# Designing a nanobody against ApaG

The target is the Co2+/Mg2+ efflux protein ApaG from Flavobacteriia, possibly a single domain of it: MTRKTINNIKISVKTNFRDDVSDVNHGSYLYNYRIVIQNLGINEIQLLRRYWKIEHLNHGASIVSGEGVVGEQPILQQNEVFAYMSGCQMIAPIGRMSGYYTFKDLVTGEVFPVEIPAFQLVYPAIMN

The starting nanobody, numbered sequentially along its chain: QVQLVETGGGSVQAGDSLTLSCAASERISSLYFMGWYRQVPGKEREPVAALNLFDDSINYADSVEGRFTISRDNAKNTMYLRMSSLKPEDTAVYYCAALALQGDERFYKYWGQGTQVTVSS

The predicted pose of the binder on its target:
């Protein structure tokens, strides 16, 4: 598990390799990542946007950005949790995801970034 | 699909203690979040205590910190809220909630039916 807390927003990430749907003999490495976001602050917040940098070892990087996550812009009161799961297809046995969410404090109106803790996506067989 | 049933509500006097229970129809260890909320008629439901099952951390609303304790018994699929030093302003309907994965993609929040807690001065 990779975890970071910034501006009283805790972001935790767990990943798993999808052996059931990967085709490593043809360079297809599929992972799920589960993200849990918790508002440890007092004010109600809303997740507005995501920004991802996805790096494939020896194959460059790509950017994915947009509004919300999984079609939602969740609103979190103090201590509330939002969770989602999404997938990533890698073309290399080693990759890395990093980025940030953009939040709004619904009491003050402030819009601010919260870094997502960077995590690696590693095909289990090469970790030996 | 997750069913939640609260029990343990009742009427007590200020300074008393009371323990609420929330029985879940699924294993607590397979959930991502469980928590207690409360609602006074005419007001929005507010969070009271949070059990983050992803990292096993616990958080409380400022108004109950030091007085309320959330806990769980995984063998009984039950979450508890031990409330001590109760005040009249703790009077509310208390709800438990859980966050669970349905299928491969969606997380849903499930609510119990609520249990009344009344604290007299």
């Amino acid at each position: 598990m990779t975890r970071k807390t910034i501006n009283n927003i805790k972001i935790s990430v767990k990943t798993n390799f999808r052996d059931d749907v990967s085709d490593v003999n043809h360079g297809s490495y599929l992972y799920n990542y589960r993200i849990v976001i918790q508002n440890l602050g007092i004010n109600e917040i809303q997740l507005l946007r995501r920004y991802w940098k996805i790096e494939h070892l020896n194959h460059g990087a790509s950017i994915v950005s947009g509004e919300g996550v999984v079609g939602e812009q969740p609103i979190l009161q103090q201590n509330e949790v939002f969770a989602y799961m999404s997938g990533c297809q890698m073309i290399a046995p080693i990759g890395r995801m990093s980025g940030y969410y953009t939040f709004k404090d619904l009491v003050t109106g402030e819009v601010f970034p919260v870094e997502i803790p960077a995590f690696q996506l590693v095909y289990p067989a090469i970790m030996n | 699909q997750v069913q939640l049933v609260e029990t343990g509500g009742g009427s007590v006097q200020a300074g008393d203690s009371l323990t609420l229970s929330c029985a879940a129809s699924e294993r607590i260890s397979s959930l991502y979040f469980m928590g207690w909320y409360r609602q006074v008629p005419g007001k929005e439901r507010e969070p009271v205590a949070a059990l983050n099952l992803f990292d096993d951390s616990i958080n409380y609303a400022d108004s109950v910190e030091g007085r309320f304790t959330i806990s769980r018994d995984n063998a009984k699929n039950t979450m508890y809220l031990r409330m001590s030093s109760l005040k009249p302003e703790d009077t509310a309907v208390y709800y438990c909630a859980a966050l669970a994965l349905q299928g491969d993609e969606r997380f849903y929040k499930y609510w119990g039916q609520g249990t009344q807690v009344t604290v007299s001065s």

All structures and binding effects here are computed, reflecting a prediction model's view of the interface and no measurement.

## The CDR loops along the target's Asn79 to Met85 strand

What happens on changing the nanobody's phenylalanine 107 to leucine?

The mutant is predicted to bind far less well than the template, the best design so far and for now the starting sequence. Phe107, in CDR3, rests against the target's Ala83 and Tyr84, and with leucine the model finds no convincing pose. Leucine is also hydrophobic, but its branched shape may fit poorly where the ring lies.

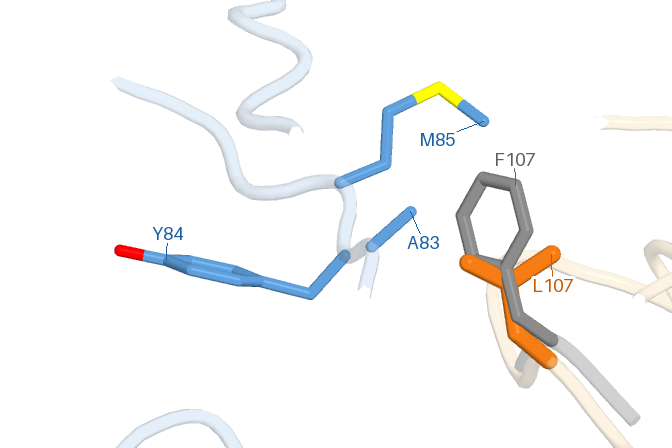
Phenylalanine 107 to leucine beside the target's Ala83, Tyr84 and Met85, with the old side chain gray, the new one orange and target residues blue. These views use one predicted model apiece and draw its polar contacts as dashes; the text goes by what most predictions agree on, which may be fewer bonds.

What about swapping alanine 50 to glutamine, leucine 99 to tyrosine and glutamate 105 to isoleucine together?

The combination is predicted to impair binding severely. In the template, Ala50 of CDR2 sits against the target's Asn79, while in CDR3 Leu99 meets Ala83 and Glu105 just grazes Met85. The mutant cannot be placed reliably. Larger side chains at 50 and 99 could crowd the strand, though no single swap can be blamed.

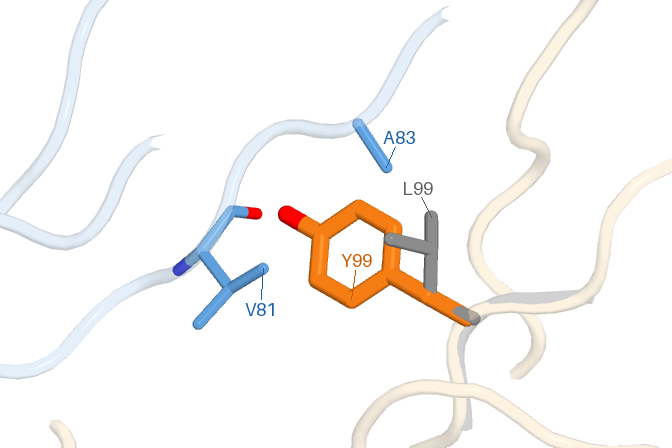
Leucine 99 to tyrosine near the target's Val81 and Ala83, laid onto the template's pose.

How does the nanobody respond to changing asparagine 59 to leucine?

It is much less likely to bind, by the model. Asn59, in CDR2, hydrogen-bonds to the target's Gln38 and lies against Asn79. Leucine is similar in size but its side chain cannot form hydrogen bonds, which may explain why the predicted pose becomes uncertain.

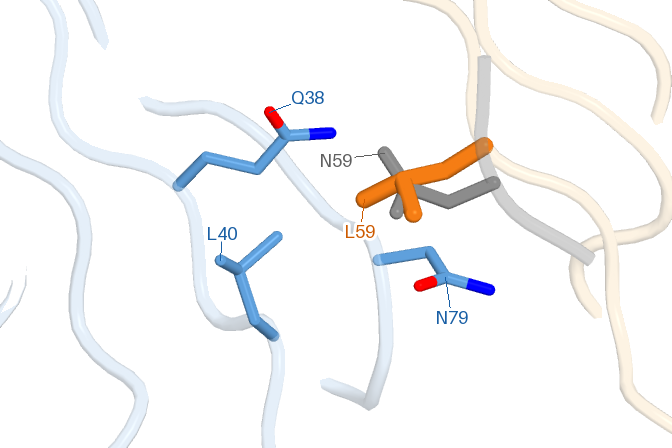
Asparagine 59 to leucine, with the target's Gln38, Leu40 and Asn79.

What comes of swapping alanine 50 to glutamate?

The swap is predicted to diminish binding. Ala50 needs only a methyl group to meet the target's Asn79, and the glutamate mutant has no dependable pose. A longer, charged side chain may lack room here, and the target's nearby Glu80 could repel it.

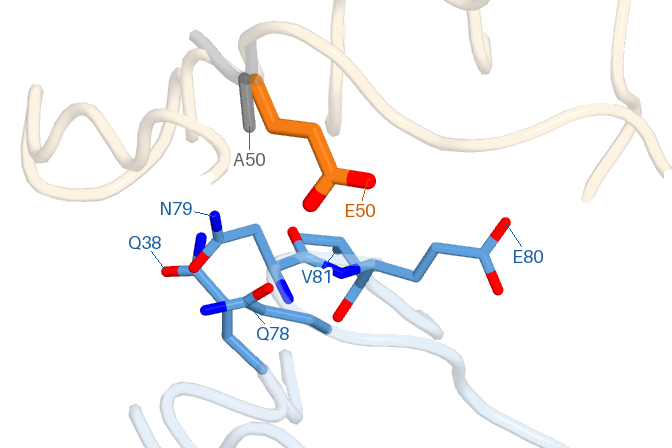
Alanine 50 to glutamate, overlaid on the template's pose near the target's Gln38, Asn79, Glu80 and Val81.

What is the effect of changing leucine 99 to proline?

This is predicted to destabilize the complex greatly. The template's Leu99 makes a nonpolar contact with the target's Ala83, whereas the mutant's position is left unresolved. Proline has a shorter reach and no backbone NH, so it may both lose that contact and distort the base of CDR3.

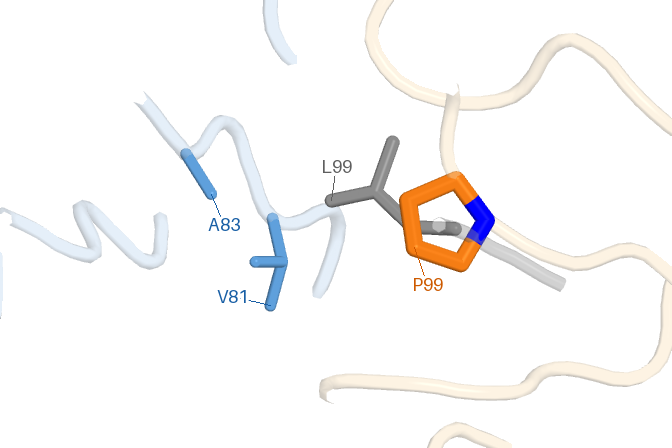
Leucine 99 to proline, superposed on the template's pose with the target's Val81 and Ala83.

How does swapping asparagine 59 to valine compare with the template?

The valine mutant is far less likely to bind, by the model, and has no trustworthy pose. Like leucine, valine cannot reproduce the hydrogen bond from Asn59 to the target's Gln38. Nonpolar side chains of different sizes both fare badly, suggesting that the amide's polarity matters.

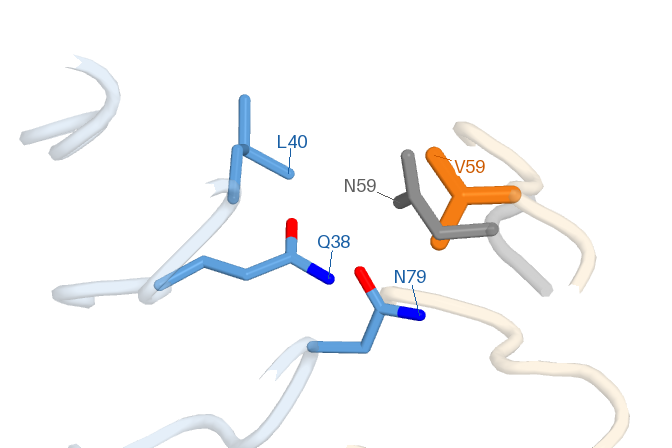
Asparagine 59 to valine beside the target's Gln38, Leu40 and Asn79.

What follows from changing phenylalanine 33 to tryptophan?

Binding is predicted to be sharply impaired. Phe33, in CDR1, presses on the target's Val81, a good match of nonpolar surfaces. The model cannot settle on a pose with tryptophan, whose larger ring system may not fit this space.

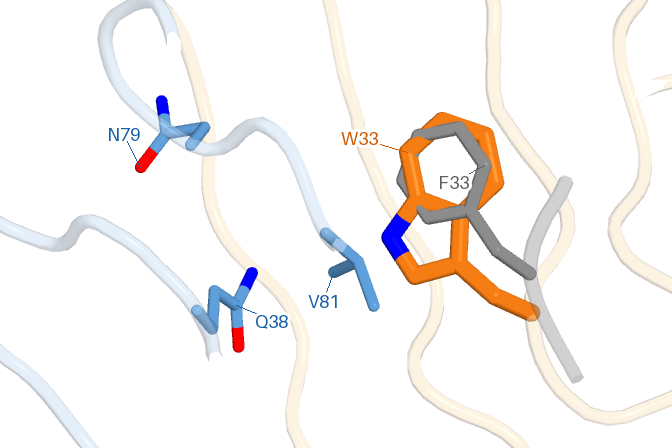
Phenylalanine 33 to tryptophan, with the target's Gln38, Asn79 and Val81.

## The CDR3 loop and Phe33 of CDR1

What does swapping arginine 106 to lysine do?

It is predicted to boost binding greatly, and this mutant becomes the template. Arg106, in CDR3, has no consistent contact with the target, while Lys106 just brushes Glu72 in a target loop. Opposite charges could help, but arginine is positive too, and so faint a contact does not explain the size of the gain.

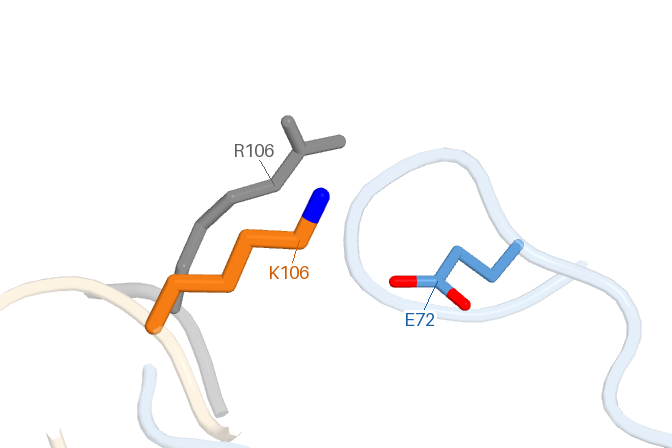
Arginine 106 to lysine near the target's Glu72.

With Lys106 in place, what happens on changing phenylalanine 107 to proline?

The model predicts a strongly destabilized complex. Phe107 still lies on the target's Ala83 and Tyr84 in the template, and the mutant yields no reliable pose. Proline removes the aromatic ring and restricts the backbone, which this version of CDR3 may be unable to accommodate.

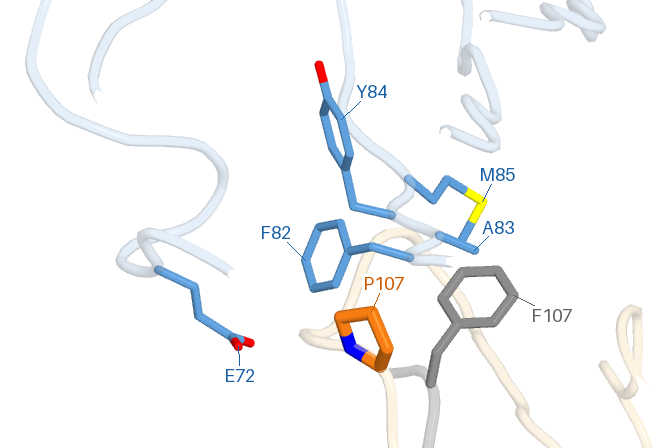
Phenylalanine 107 to proline, laid onto the template's pose near the target's Glu72 and Phe82 through Met85.

How does the swap of phenylalanine 33 to tyrosine turn out?

It is predicted to diminish binding considerably. Tyr33 rests on the target's Val81 just as Phe33 does, so the contacts do not account for the drop. One possibility is that the added hydroxyl is crowded, or buried without a good partner.

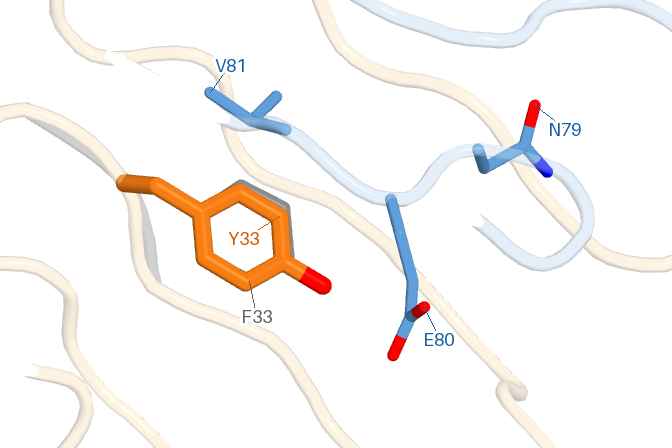
Phenylalanine 33 to tyrosine, with the target's Asn79, Glu80 and Val81.

What if CDR3 takes glycine 103 to serine, glutamate 105 to glycine and tyrosine 108 to glutamate at once?

Together they are predicted to improve binding, and all three pass into the template. Positions 103 and 108 make no lasting target contact before or after. Glu105 has none in the preceding template either, while Gly105 lightly touches the target's Met85. Moving a flexible glycine along the loop may change its preferred shape, but the contacts explain little and the credit cannot be divided.

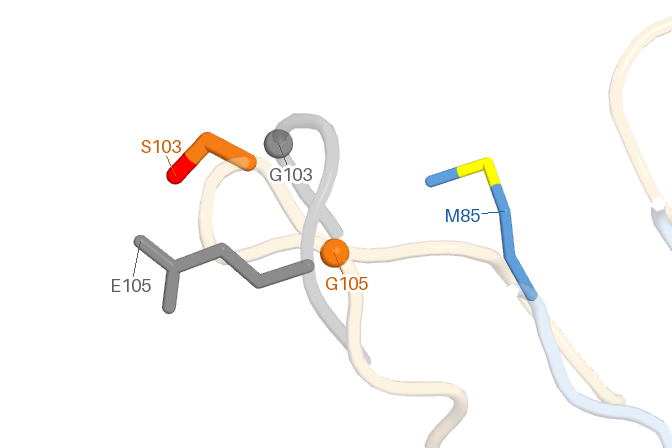
Glutamate 105 to glycine and glycine 103 to serine, with the target's Met85.

On this template, what is the result of changing phenylalanine 33 to tyrosine?

Again the mutant is much less likely to bind, by the model. Phe33 still meets the target's Val81, but this time the tyrosine version has no credible pose. Alongside the tryptophan result, this suggests a site that tolerates little extra bulk or polarity on the ring.

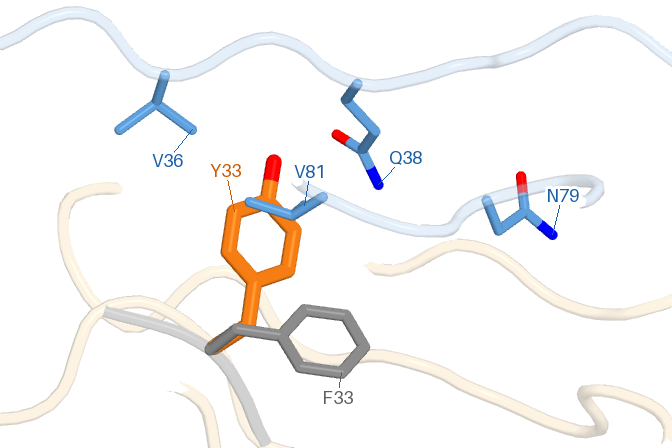
Phenylalanine 33 to tyrosine, overlaid on the template's pose with the target's Val36, Gln38, Asn79 and Val81.

## CDR2 against the target's N-terminal strands and Gln38

What comes of combining alanine 50 to glutamine, asparagine 52 to leucine and phenylalanine 54 to tryptophan?

This set is predicted to impair binding heavily. In the template, Ala50 meets the target's Asn79, Asn52 hydrogen-bonds to Gln38, and Phe54 spreads across Met1, Ser12, Val13, Lys14 and Val36. The mutant cannot be docked with any certainty. Losing the amide at 52 or adding bulk at 50 or 54 could each be responsible.

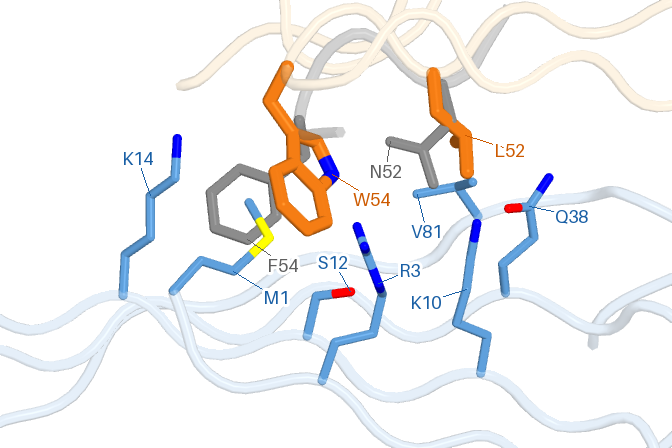
Phenylalanine 54 to tryptophan and asparagine 52 to leucine, laid onto the template's pose near the target's Met1, Ser12, Lys14 and Gln38.

How does the complex respond to swapping aspartate 55 to tyrosine?

It is predicted to be greatly destabilized. Asp55 forms salt bridges with the target's Arg3 and Lys10 and also contacts Met1. Tyrosine replaces a compact negative charge with a bulky neutral ring, and losing the charge pairing probably explains why no clear pose emerges.

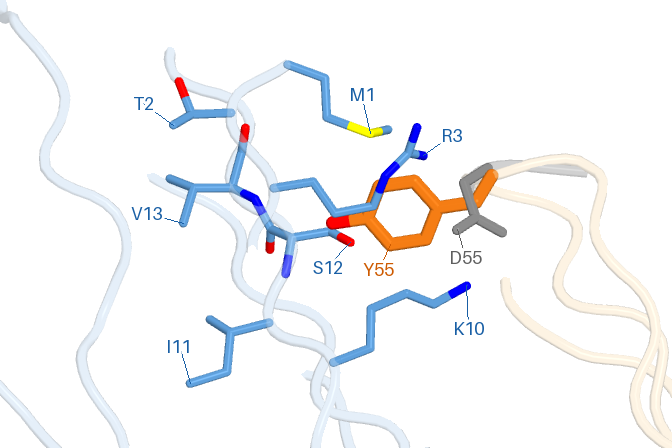
Aspartate 55 to tyrosine, superposed on the template's pose with the target's Met1, Arg3 and Lys10.

What about changing asparagine 52 to aspartate?

Predicted binding is greatly diminished. Asn52 hydrogen-bonds to the target's Gln38, and the aspartate mutant has no secure pose. The two side chains are nearly the same shape, but aspartate is charged and cannot donate a hydrogen bond, so this site appears to need the neutral amide.

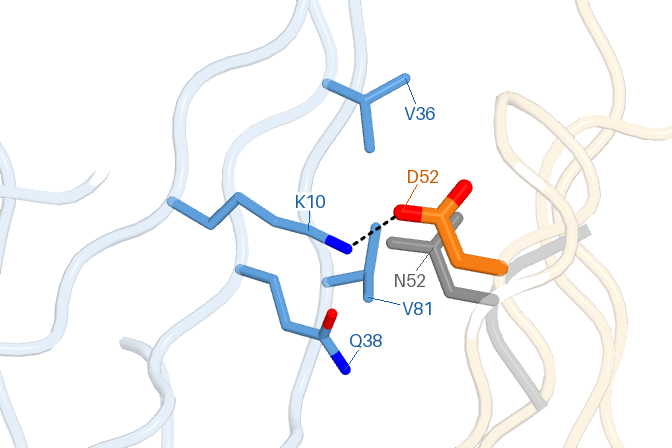
Asparagine 52 to aspartate among the target's Lys10, Val36, Gln38 and Val81.

What is the joint effect of serine 57 to tryptophan, asparagine 59 to leucine and leucine 99 to methionine?

By the model, this mutant is far less likely to bind. The template's Ser57 hydrogen-bonds to the target's Lys10, Asn59 bonds to Gln38 and leans on Asn79, and Leu99 in CDR3 only skims Val81 and Ala83. The mutant lacks the side chains behind those hydrogen bonds, and its pose is uncertain. Leucine at 59 is strongly unfavorable alone in the starting design, so this says little about the other swaps.

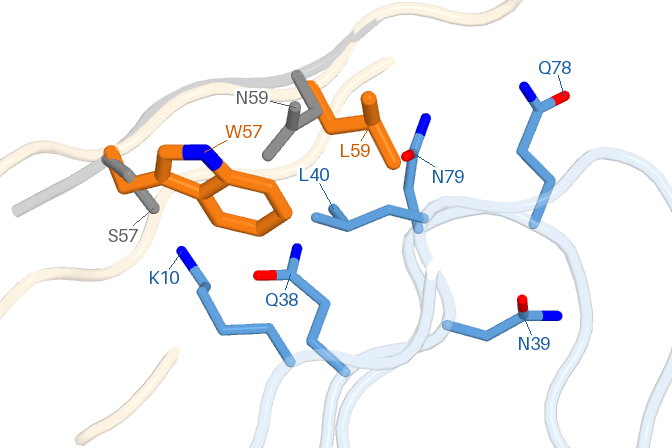
Serine 57 to tryptophan and asparagine 59 to leucine, overlaid on the template's pose near the target's Lys10, Gln38 and Asn79.

## CDR3 beside the target's Phe82 and Ala83

With Ser103, Gly105 and Glu108 now in the loop, what does changing phenylalanine 107 to proline do?

Here the swap is predicted to stabilize the complex, and it is kept. Phe107 contacts the target's Ala83 and Tyr84, whereas Pro107 sits on Phe82 and Ala83. Elsewhere, the nanobody's Tyr32 gains contact with Ala83, and Asn52 and Leu99 now pack against Val81.

The same swap is strongly unfavorable on the earlier template, which differs only at 103, 105 and 108. One or more of those changes presumably lets the loop accept proline, whose compact ring may then allow a closer fit to the strand.

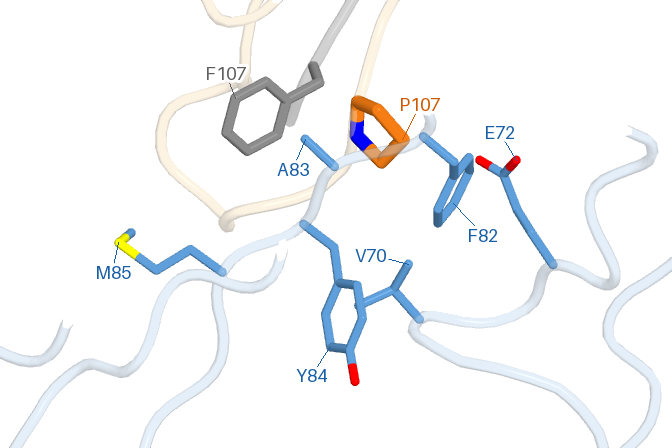
Phenylalanine 107 to proline, with the target's Val70, Glu72 and Phe82 through Met85.

## What the ApaG surface wants from a binder

The best design overall carries Ser103, Gly105, Lys106, Pro107 and Glu108, all in CDR3. It has a confidently modelled interface and is predicted to bind far better than the starting nanobody.

Its sequence: QVQLVETGGGSVQAGDSLTLSCAASERISSLYFMGWYRQVPGKEREPVAALNLFDDSINYADSVEGRFTISRDNAKNTMYLRMSSLKPEDTAVYYCAALALQSDGKPEKYWGQGTQVTVSS

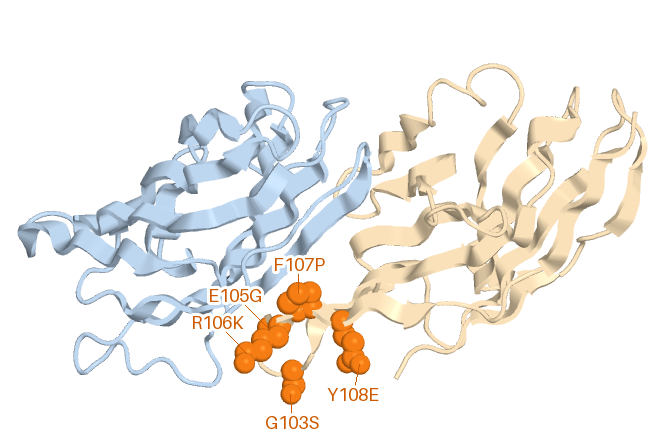
The whole final complex, with the target pale blue, the nanobody pale orange and side chains that differ from the start as orange spheres.

The predictions favor keeping CDR2's polar contacts: neutral amides at 52 and 59 for the target's Gln38, and a negative charge at 55 for Arg3 and Lys10. Small Ala50 suits the space beside Asn79. Ser57 bonds to Lys10 and Phe54 covers the patch around Val13 and Val36, though neither is changed alone.

The target's Val81 to Met85 stretch is best met by nonpolar side chains, with phenylalanine at the nanobody's position 33, leucines at 99 and 101, and proline at 107 if the surrounding loop suits it. Gly105 adds a backbone-to-backbone hydrogen bond with Met85, and lysine is preferred to arginine at 106. The nanobody's unchanged Tyr37 and Lys109 hold the target's Glu80, while the backbone of Tyr60 bonds to Asn79.

The predictions argue against larger rings at 33, glutamate at 50, aspartate at 52, tyrosine at 55, nonpolar side chains at 59, proline at 99 and, in the starting loop, leucine at 107. They favor refining CDR3 while preserving the CDR1 and CDR2 side chains, and judging each CDR3 swap together with its neighbors.